Designing a minibinder against GDP-mannose pyrophosphatase

Target, from Deferribacter: MNKHWQLLKIEQKYQDHVLGIEHKHFKFLKNGEQSPFCSIKTKNWVVIIPQTDDGKFILVKQFRFAIEDTTIEFPGGAIDFNEEPLKAAKRELQEETGFISDNFIELGYLHPNPAILSNKCYIFAALNCKNTQKTNFDKFEDIEIELWDKDQLESAILKNEITHSIVVAAYTKFLLYNK

Starting binder, 94 residues: GGGKKLPKNMTMDDILDEAQDFILHFQINGDSDNVVFMILLKAENSDDPDEIEELAEELADFLRENFLPHIDDEDDKEYLFDYIKLAKKYVLRR

Structure prediction before any mutation:
């Protein structure tokens, strides 16, 4: 509970399969004023930084409906109901890339956009990934795989060829872990 | 699903986060998280042991009546029952 802000009520504004939009009514205890603030509830996510034995990173190219364009990303996805984040990470890595790993490293989590989103994205590195060639795509998925070395990945980040903010933030966690 | 474990000593935030997870995955009435919040808030502000016990039962009844009908999978139902038990524990340890 925050000492300056008191939640008064939660008002649902919209809900579908993907998200809930709500107004959280807060009182600011310093001046007694109150207001609704918009919050979007979504499922929690995982993102996996997968690396092969020769140091290449496994990336996916995926169409993102919200921007109507293809992005280059680390593999990841929503955590299923009643699913541990590590289990989701293993499942998503194999489903999207066909790779598996016996060496997952937990790198914590991020709030994707705490200004308006309340969810968490759990970050993993997967080392020594091996290709099983067994993918499992949903009805509307068309995912292409790229194997990039470190210099290629970092150049793509710098040159704005990668624009997915969680990818950049996850890679930062990976770099700091390996320092 | 199946296999996730809830913290044995959930916080208010833990309870609300799990309620929203149920609501999103099972398309439960979105206003349900406010009902849960209001019960928890009343419990936090109560010094009356009889009222706290009533609020714990009210929370359990609400969750059973409003979440359970949306859940078909037996493992997910057991997860709900564990959630109810632990949410009651939070209220009662006041």
């Amino acid at each position: 509970m925050n000492k300056h802000w008191q939640l008064l009520k939660i008002e649902q504004k919209y809900q579908d399969h993907v998200l809930g939009i709500e107004h959280k009514h807060f009182k600011f205890l310093k001046n007694g004023e109150q207001s609704p603030f918009c919050s979007i509830k979504t499922k929690n996510w995982v993102v996996i930084i997968p690396q092969t034995d020769d140091g290449k990173f496994i990336l996916v190219k995926q169409f993102r409906f919200a921007i109507e364009d293809t992005t280059i990303e680390f593999p990841g996805g929503a955590i299923d109901f009643n699913e541990e984040p590590l289990k989701a990470a293993k499942r998503e890595l194999q489903e999207e890339t066909g790779f598996i790993s016996d060496n997952f490293i937990e790198l914590g989590y991020l709030h994707p956009n705490p200004a308006i989103l309340s969810n968490k994205c759990y970050i993993f590195a997967a080392l020594n990934c091996k290709n099983t060639q067994k993918t499992n795509f949903d009805k509307f998925e068309d995912i292409e795989i790229e194997l990039w070395d470190k210099d290629q990945l970092e150049s793509a980040i710098l040159k704005n060829e990668i624009t997915h903010s969680i990818v950049v933030a996850a890679y930062t966690k990976f770099l700091l872990y390996n320092k | 699903g199946g296999g996730k474990k809830l913290p044995k000593n959930m916080t208010m935030d833990d309870i609300l986060d799990e309620a929203q997870d149920f609501i999103l995955h099972f398309q439960i009435n979105g206003d349900s998280d406010n009902v849960v919040f209001m019960i928890l808030l009343k419990a936090e502000n109560s010094d009356d042991p009889d009222e706290i016990e009533e609020l714990a039962e009210e929370l359990a009844d609400f969750l059973r009546e409003n979440f359970l009908p949306h859940i078909d999978d037996e493992d997910d139902k057991e997860y709900l029952f564990d959630y109810i038990k632990l949410a009651k524990k939070y209220v009662l340890r006041r």

The site includes the target's strand residues L7 to I10, a loop around H17, the charged E22, K41 and K43, and a loop from I79 to E84 bearing F81. All structures and binding effects here come from models, and none is an experimental finding. Each step is compared with the template, the best design so far, and every change is in the binder.

What does Q20F+L24F do in helix 1?

Prediction: The pair is predicted to be neutral, so the template stays. Binder F20 packs against target K41 and T42 but gives up glutamine's hydrogen bond to target E22. Binder F24 reaches target H17 and V18, while binder H25 loses its bond to the target backbone. Gains and losses may cancel.

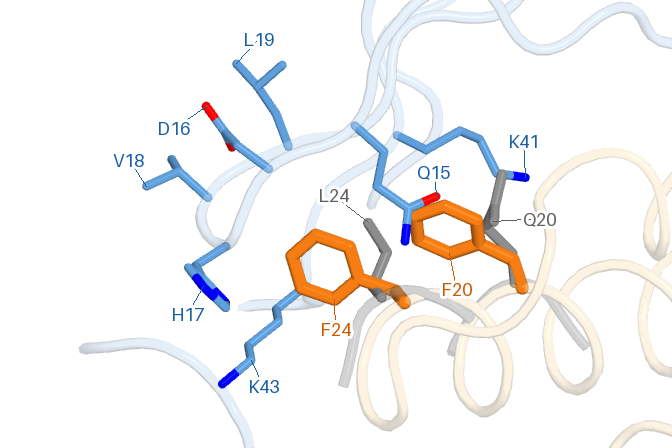
Q20F+L24F near target H17, L19 and K41, with old side chains gray, new ones orange and target residues blue. These views use one predicted model apiece and draw its polar contacts as dashes; only those that persist from model to model count as bonds in the text.

How does F26E+Q27F+D31T fare?

Prediction: It is predicted to be deleterious and is dropped. Binder E26 hardly reaches target F81, where phenylalanine packed. Binder F27 lies against target Q15 to H17 but cannot make glutamine's hydrogen bond to the target D16 backbone. Either loss could matter. Binder position 31 only grazes the target, before and after.

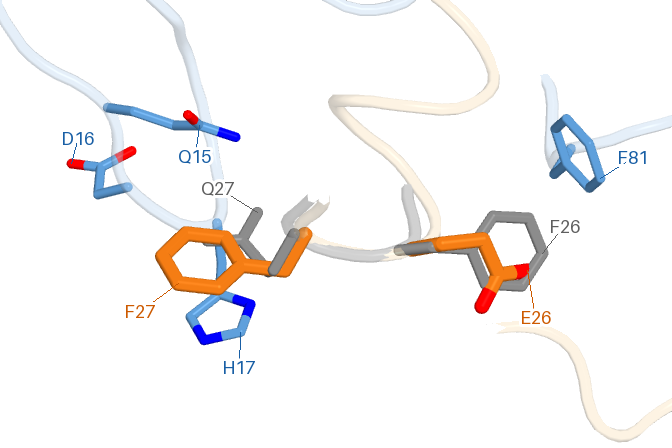
F26E+Q27F with target Q15, D16, H17 and F81.

What about two amides, D33N+Y79Q?

Prediction: A neutral effect is predicted, leaving the template as it is. In helix 2, binder N33 replaces a like-charge approach to target E22 with a hydrogen bond, but leaves target I10. In helix 4, binder Q79 keeps tyrosine's packing partners, target F81 and N82, and hydrogen-bonds to the latter. The added bonds bring no evident advantage.

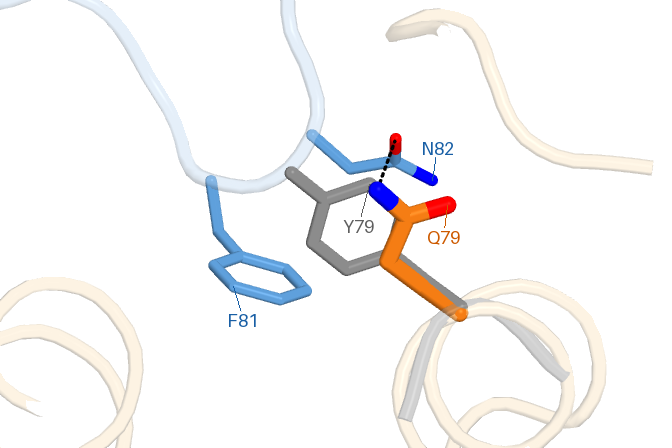
Y79Q beside target F81 and N82.

What follows from L24W+F26S?

Prediction: This step is predicted to be neutral and is not kept. Binder W24 spreads across the target's H17 loop, while the small S26 loses target F81 and binder H25 loses its backbone bond there. The broader tryptophan may compensate for those losses.

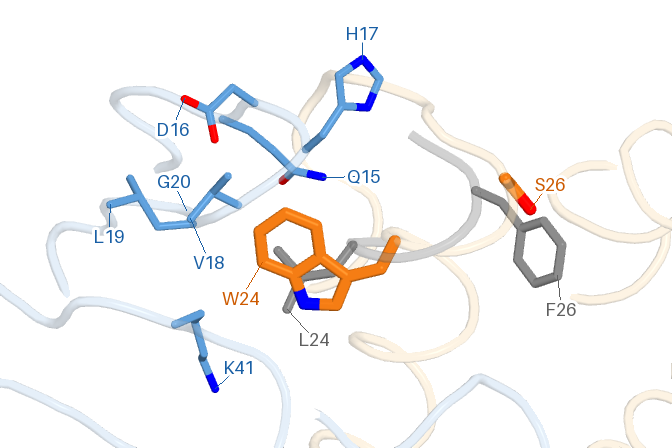
L24W+F26S with target Q15 to G20 and K41.

What happens with Q27G+F37L?

Prediction: The template stands, as the effect is predicted to be neutral. Binder G27 gives up the bond to target D16, and L37 covers target L7, K9 and I10 but no longer L8. A new salt bridge from binder D33 to target K41 may offset this.

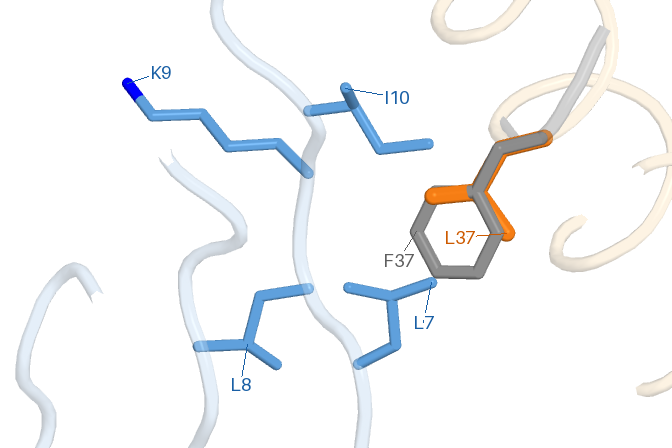
F37L against target L7 to I10.

How does H25F+D33K compare?

Prediction: It is predicted to be beneficial and becomes the template. Binder F25 loses histidine's hydrogen bond to the target F81 backbone but packs against target D80 as well as K43 and F81. Binder K33 turns repulsion from target E22 into a salt bridge, though it sits near target K24 and K41. Both the nonpolar ring and the charge reversal plausibly help, and this step cannot separate them.

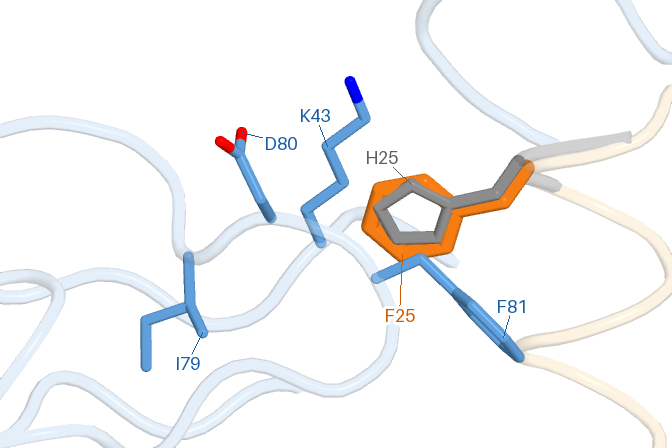
H25F among target K43, I79, D80 and F81.

What does G30P+M38Q+L40M do in helix 2?

Prediction: The trio is predicted to be beneficial, and all three are carried forward. Binder P30 packs against target Q12 and Q15, which glycine only brushed. The amide of binder Q38 adds a hydrogen bond to the target L8 backbone that methionine could not supply. Binder position 40 has no lasting target contact with either residue.

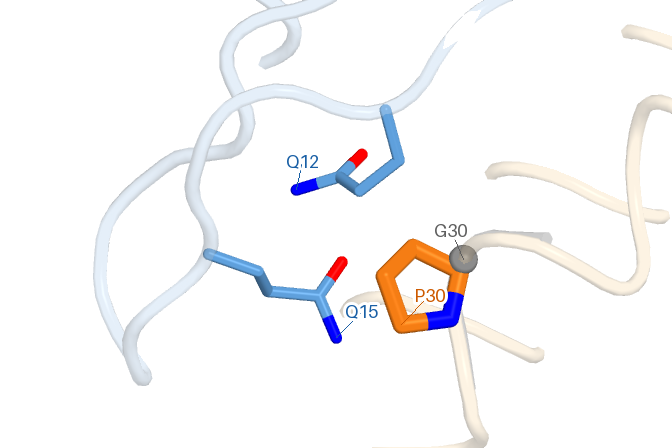
G30P beside target Q12 and Q15.

What is the effect of K33R+Q38E?

Prediction: It is predicted to be strongly deleterious, and the template is retained. Binder R33 keeps the salt bridge to target E22 but comes off target I10. Binder E38 loses the bond to target L8, plausibly because a carboxylate cannot donate a hydrogen bond as an amide does. Neither change can be blamed alone.

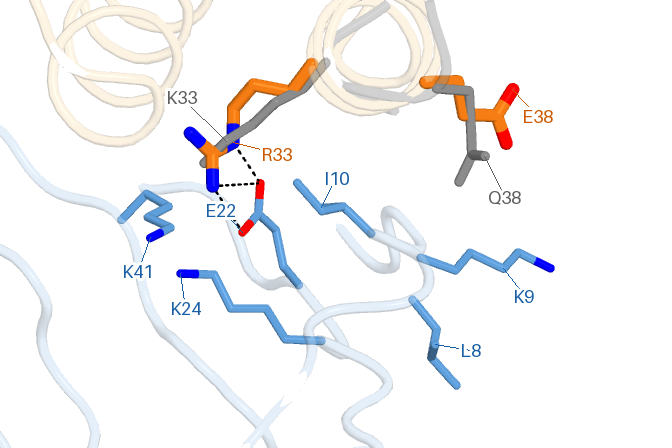
K33R+Q38E with target L8 to I10, E22, K24 and K41.

And P30G+K33E?

Prediction: The outcome is predicted to be neutral, so neither change is adopted. Binder G30 loses proline's packing. Binder E33 still rests on target I10 but faces target E22 with a like charge, while no longer bringing positive charge near the target's lysines. The salt bridge therefore looks dispensable here, and the contacts do not fully explain why.

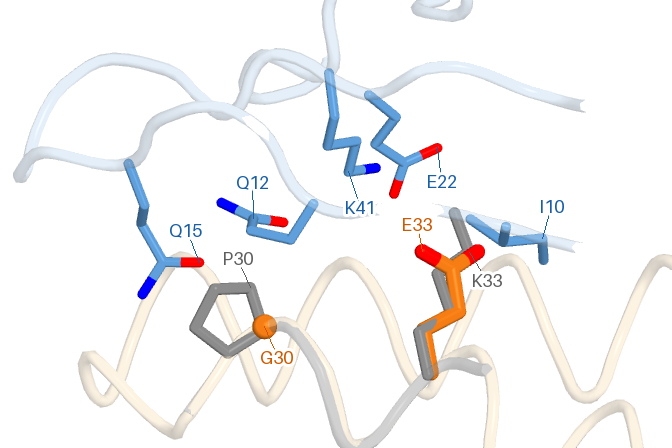
P30G+K33E with target I10, Q12, Q15, E22 and K41.

How do two glycines, Q20G+P30G, fare?

Prediction: They are predicted to be beneficial and give a new template. Binder G20 largely withdraws from target K41, which now forms a salt bridge with binder D21. Binder G30 trades packing for a backbone hydrogen bond to target Q15, and binder K33 is no longer close to the target's lysines. Removing side chains may let the binder settle more favorably.

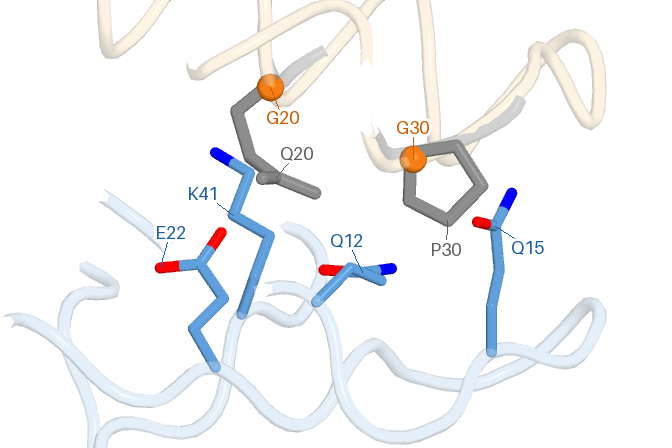
Q20G+P30G with target Q12, Q15, E22 and K41.

What comes of G1M+L24Q+F25M?

Prediction: This combination is predicted to be deleterious and is set aside. Binder Q24 exchanges leucine's packing on target L19, T42 and K43 for hydrogen bonds to the target H17 and V18 backbone. Binder M25 keeps only target F81, and M1 makes no lasting contact. Lost nonpolar packing may be the cost, along with lost binder backbone bonds to target Q15.

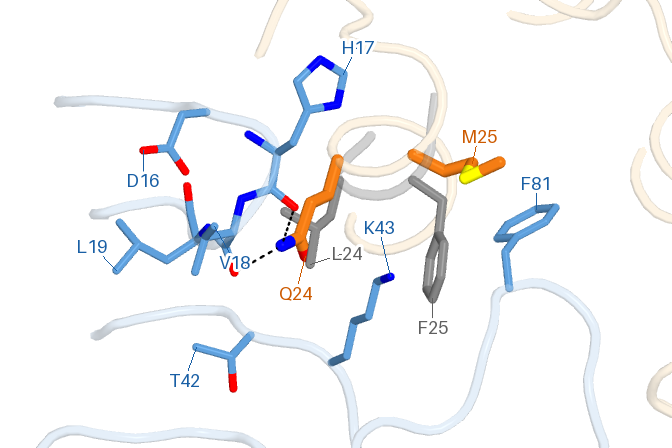
L24Q+F25M with target D16 to L19, T42, K43 and F81.

What does F25I+N34D do?

Prediction: A deleterious effect is predicted, so the template holds. Binder I25 touches target K43 and F81 but misses D80, and binder G30 loses its bond to target Q15. Binder D34 preserves asparagine's contacts with target K9 and I10. That points tentatively to the missing ring, although the added charge could also matter.

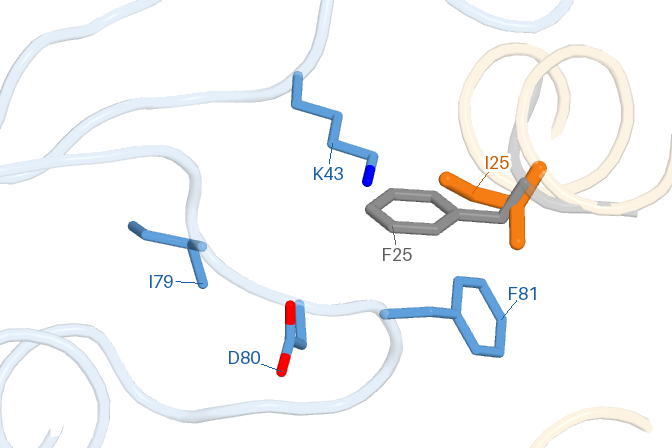
F25I among target K43, I79, D80 and F81.

What about D21I+F22I+F25L in helix 1?

Prediction: These changes are predicted to be strongly deleterious and are discarded. Binder I21 cannot form aspartate's salt bridge to target K41. Binder I22 still meets target F81, but L25 falls short of target D80, and backbone bonds to target Q15 disappear. Losing a charge pair and aromatic surface together may explain the size of the drop.

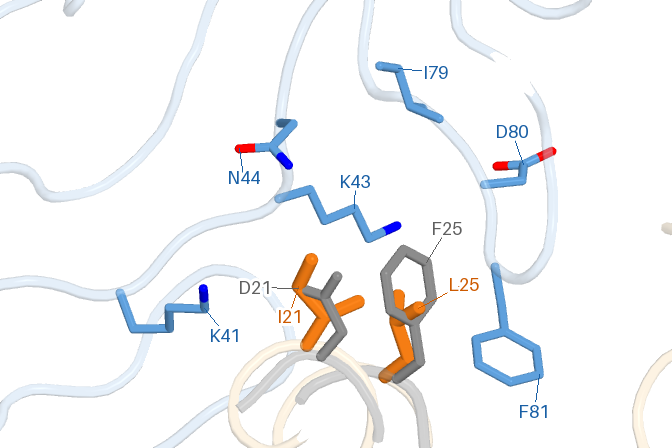
D21I+F25L with target K41, K43, N44 and I79 to F81.

How does K4R+Q38M+D76G compare?

Prediction: The step is predicted to be deleterious, and nothing carries forward. In the binder's N-terminal loop, R4 reproduces lysine's contacts with target N82 to E84. Binder M38 loses the bond to target L8, and G76 in helix 4 loses target F81, making these the likelier causes.

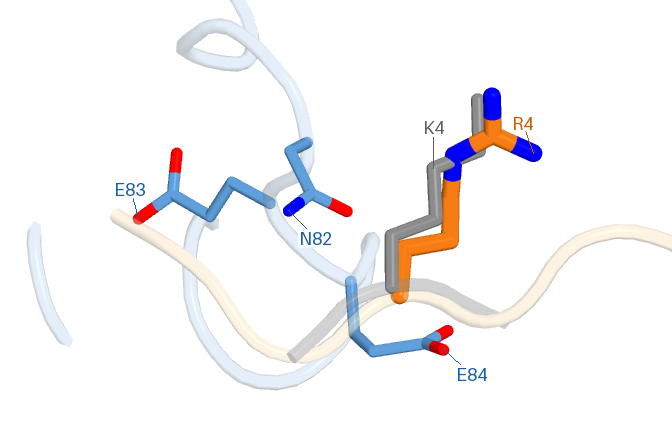
K4R beside target N82, E83 and E84.

What happens with K4F+D17Y+F22W?

Prediction: The set is predicted to be deleterious and is not adopted. Binder F4 packs on target E84 and P85 but loses the backbone bonds to target N82, and binder K5 lets go of target E84. In helix 1, binder Y17 gains hydrogen bonds to target K41 and N44, while W22 stays on target F81. Those gains apparently do not repay the dislodged loop.

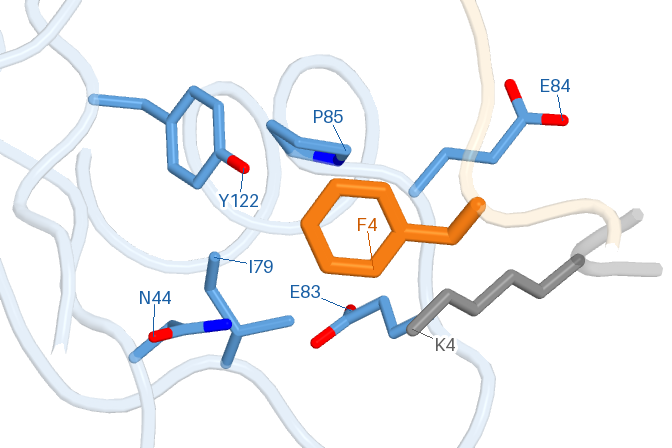
K4F near target E83, E84 and P85, with the old binder laid onto the new pose.

The best design overall carries Q20G+H25F+D33K+M38Q+L40M, with position 30 back to glycine. It is predicted to be far better than the start, and its interface is modelled with confidence.

Final binder: GGGKKLPKNMTMDDILDEAGDFILFFQINGDSKNVVFQIMLKAENSDDPDEIEELAEELADFLRENFLPHIDDEDDKEYLFDYIKLAKKYVLRR

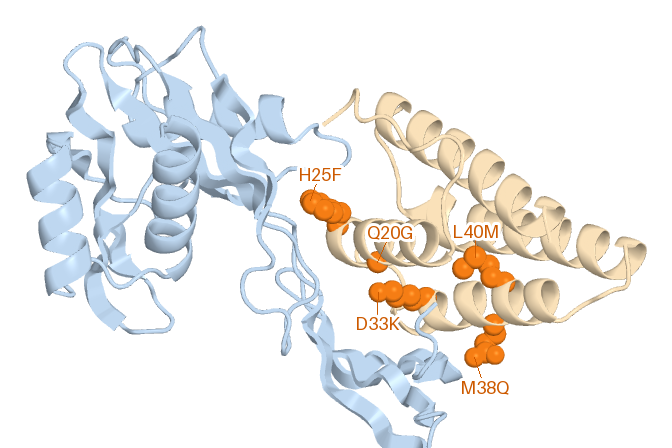
The final complex, target pale blue and binder pale orange, with side chains that differ from the start as orange spheres.

What does this target want from a binder? Although no change was tested alone, the predictions favor aromatic packing around target F81, from binder positions 22, 26 and especially 25, where phenylalanine also reaches target K43 and D80. They favor a hydrophobic residue at binder 24 against target L19, an acid at 21 facing target K41, and small glycines at 20 and 30. Along the target's L7 to I10 strand, they favor a hydrophobic side chain at binder 37 and amides at 34 and 38 bonding to the backbone. Lysine at binder 33 suits target E22 but does not appear essential.

The predictions also favor preserving the binder's backbone bonds to target Q15, N82 and E84. Changes to avoid, each seen only alongside others, are aliphatic replacements at binder 25, glutamine at 24, loss of the acid at 21 or the amide at 38, and an aromatic ring at 4.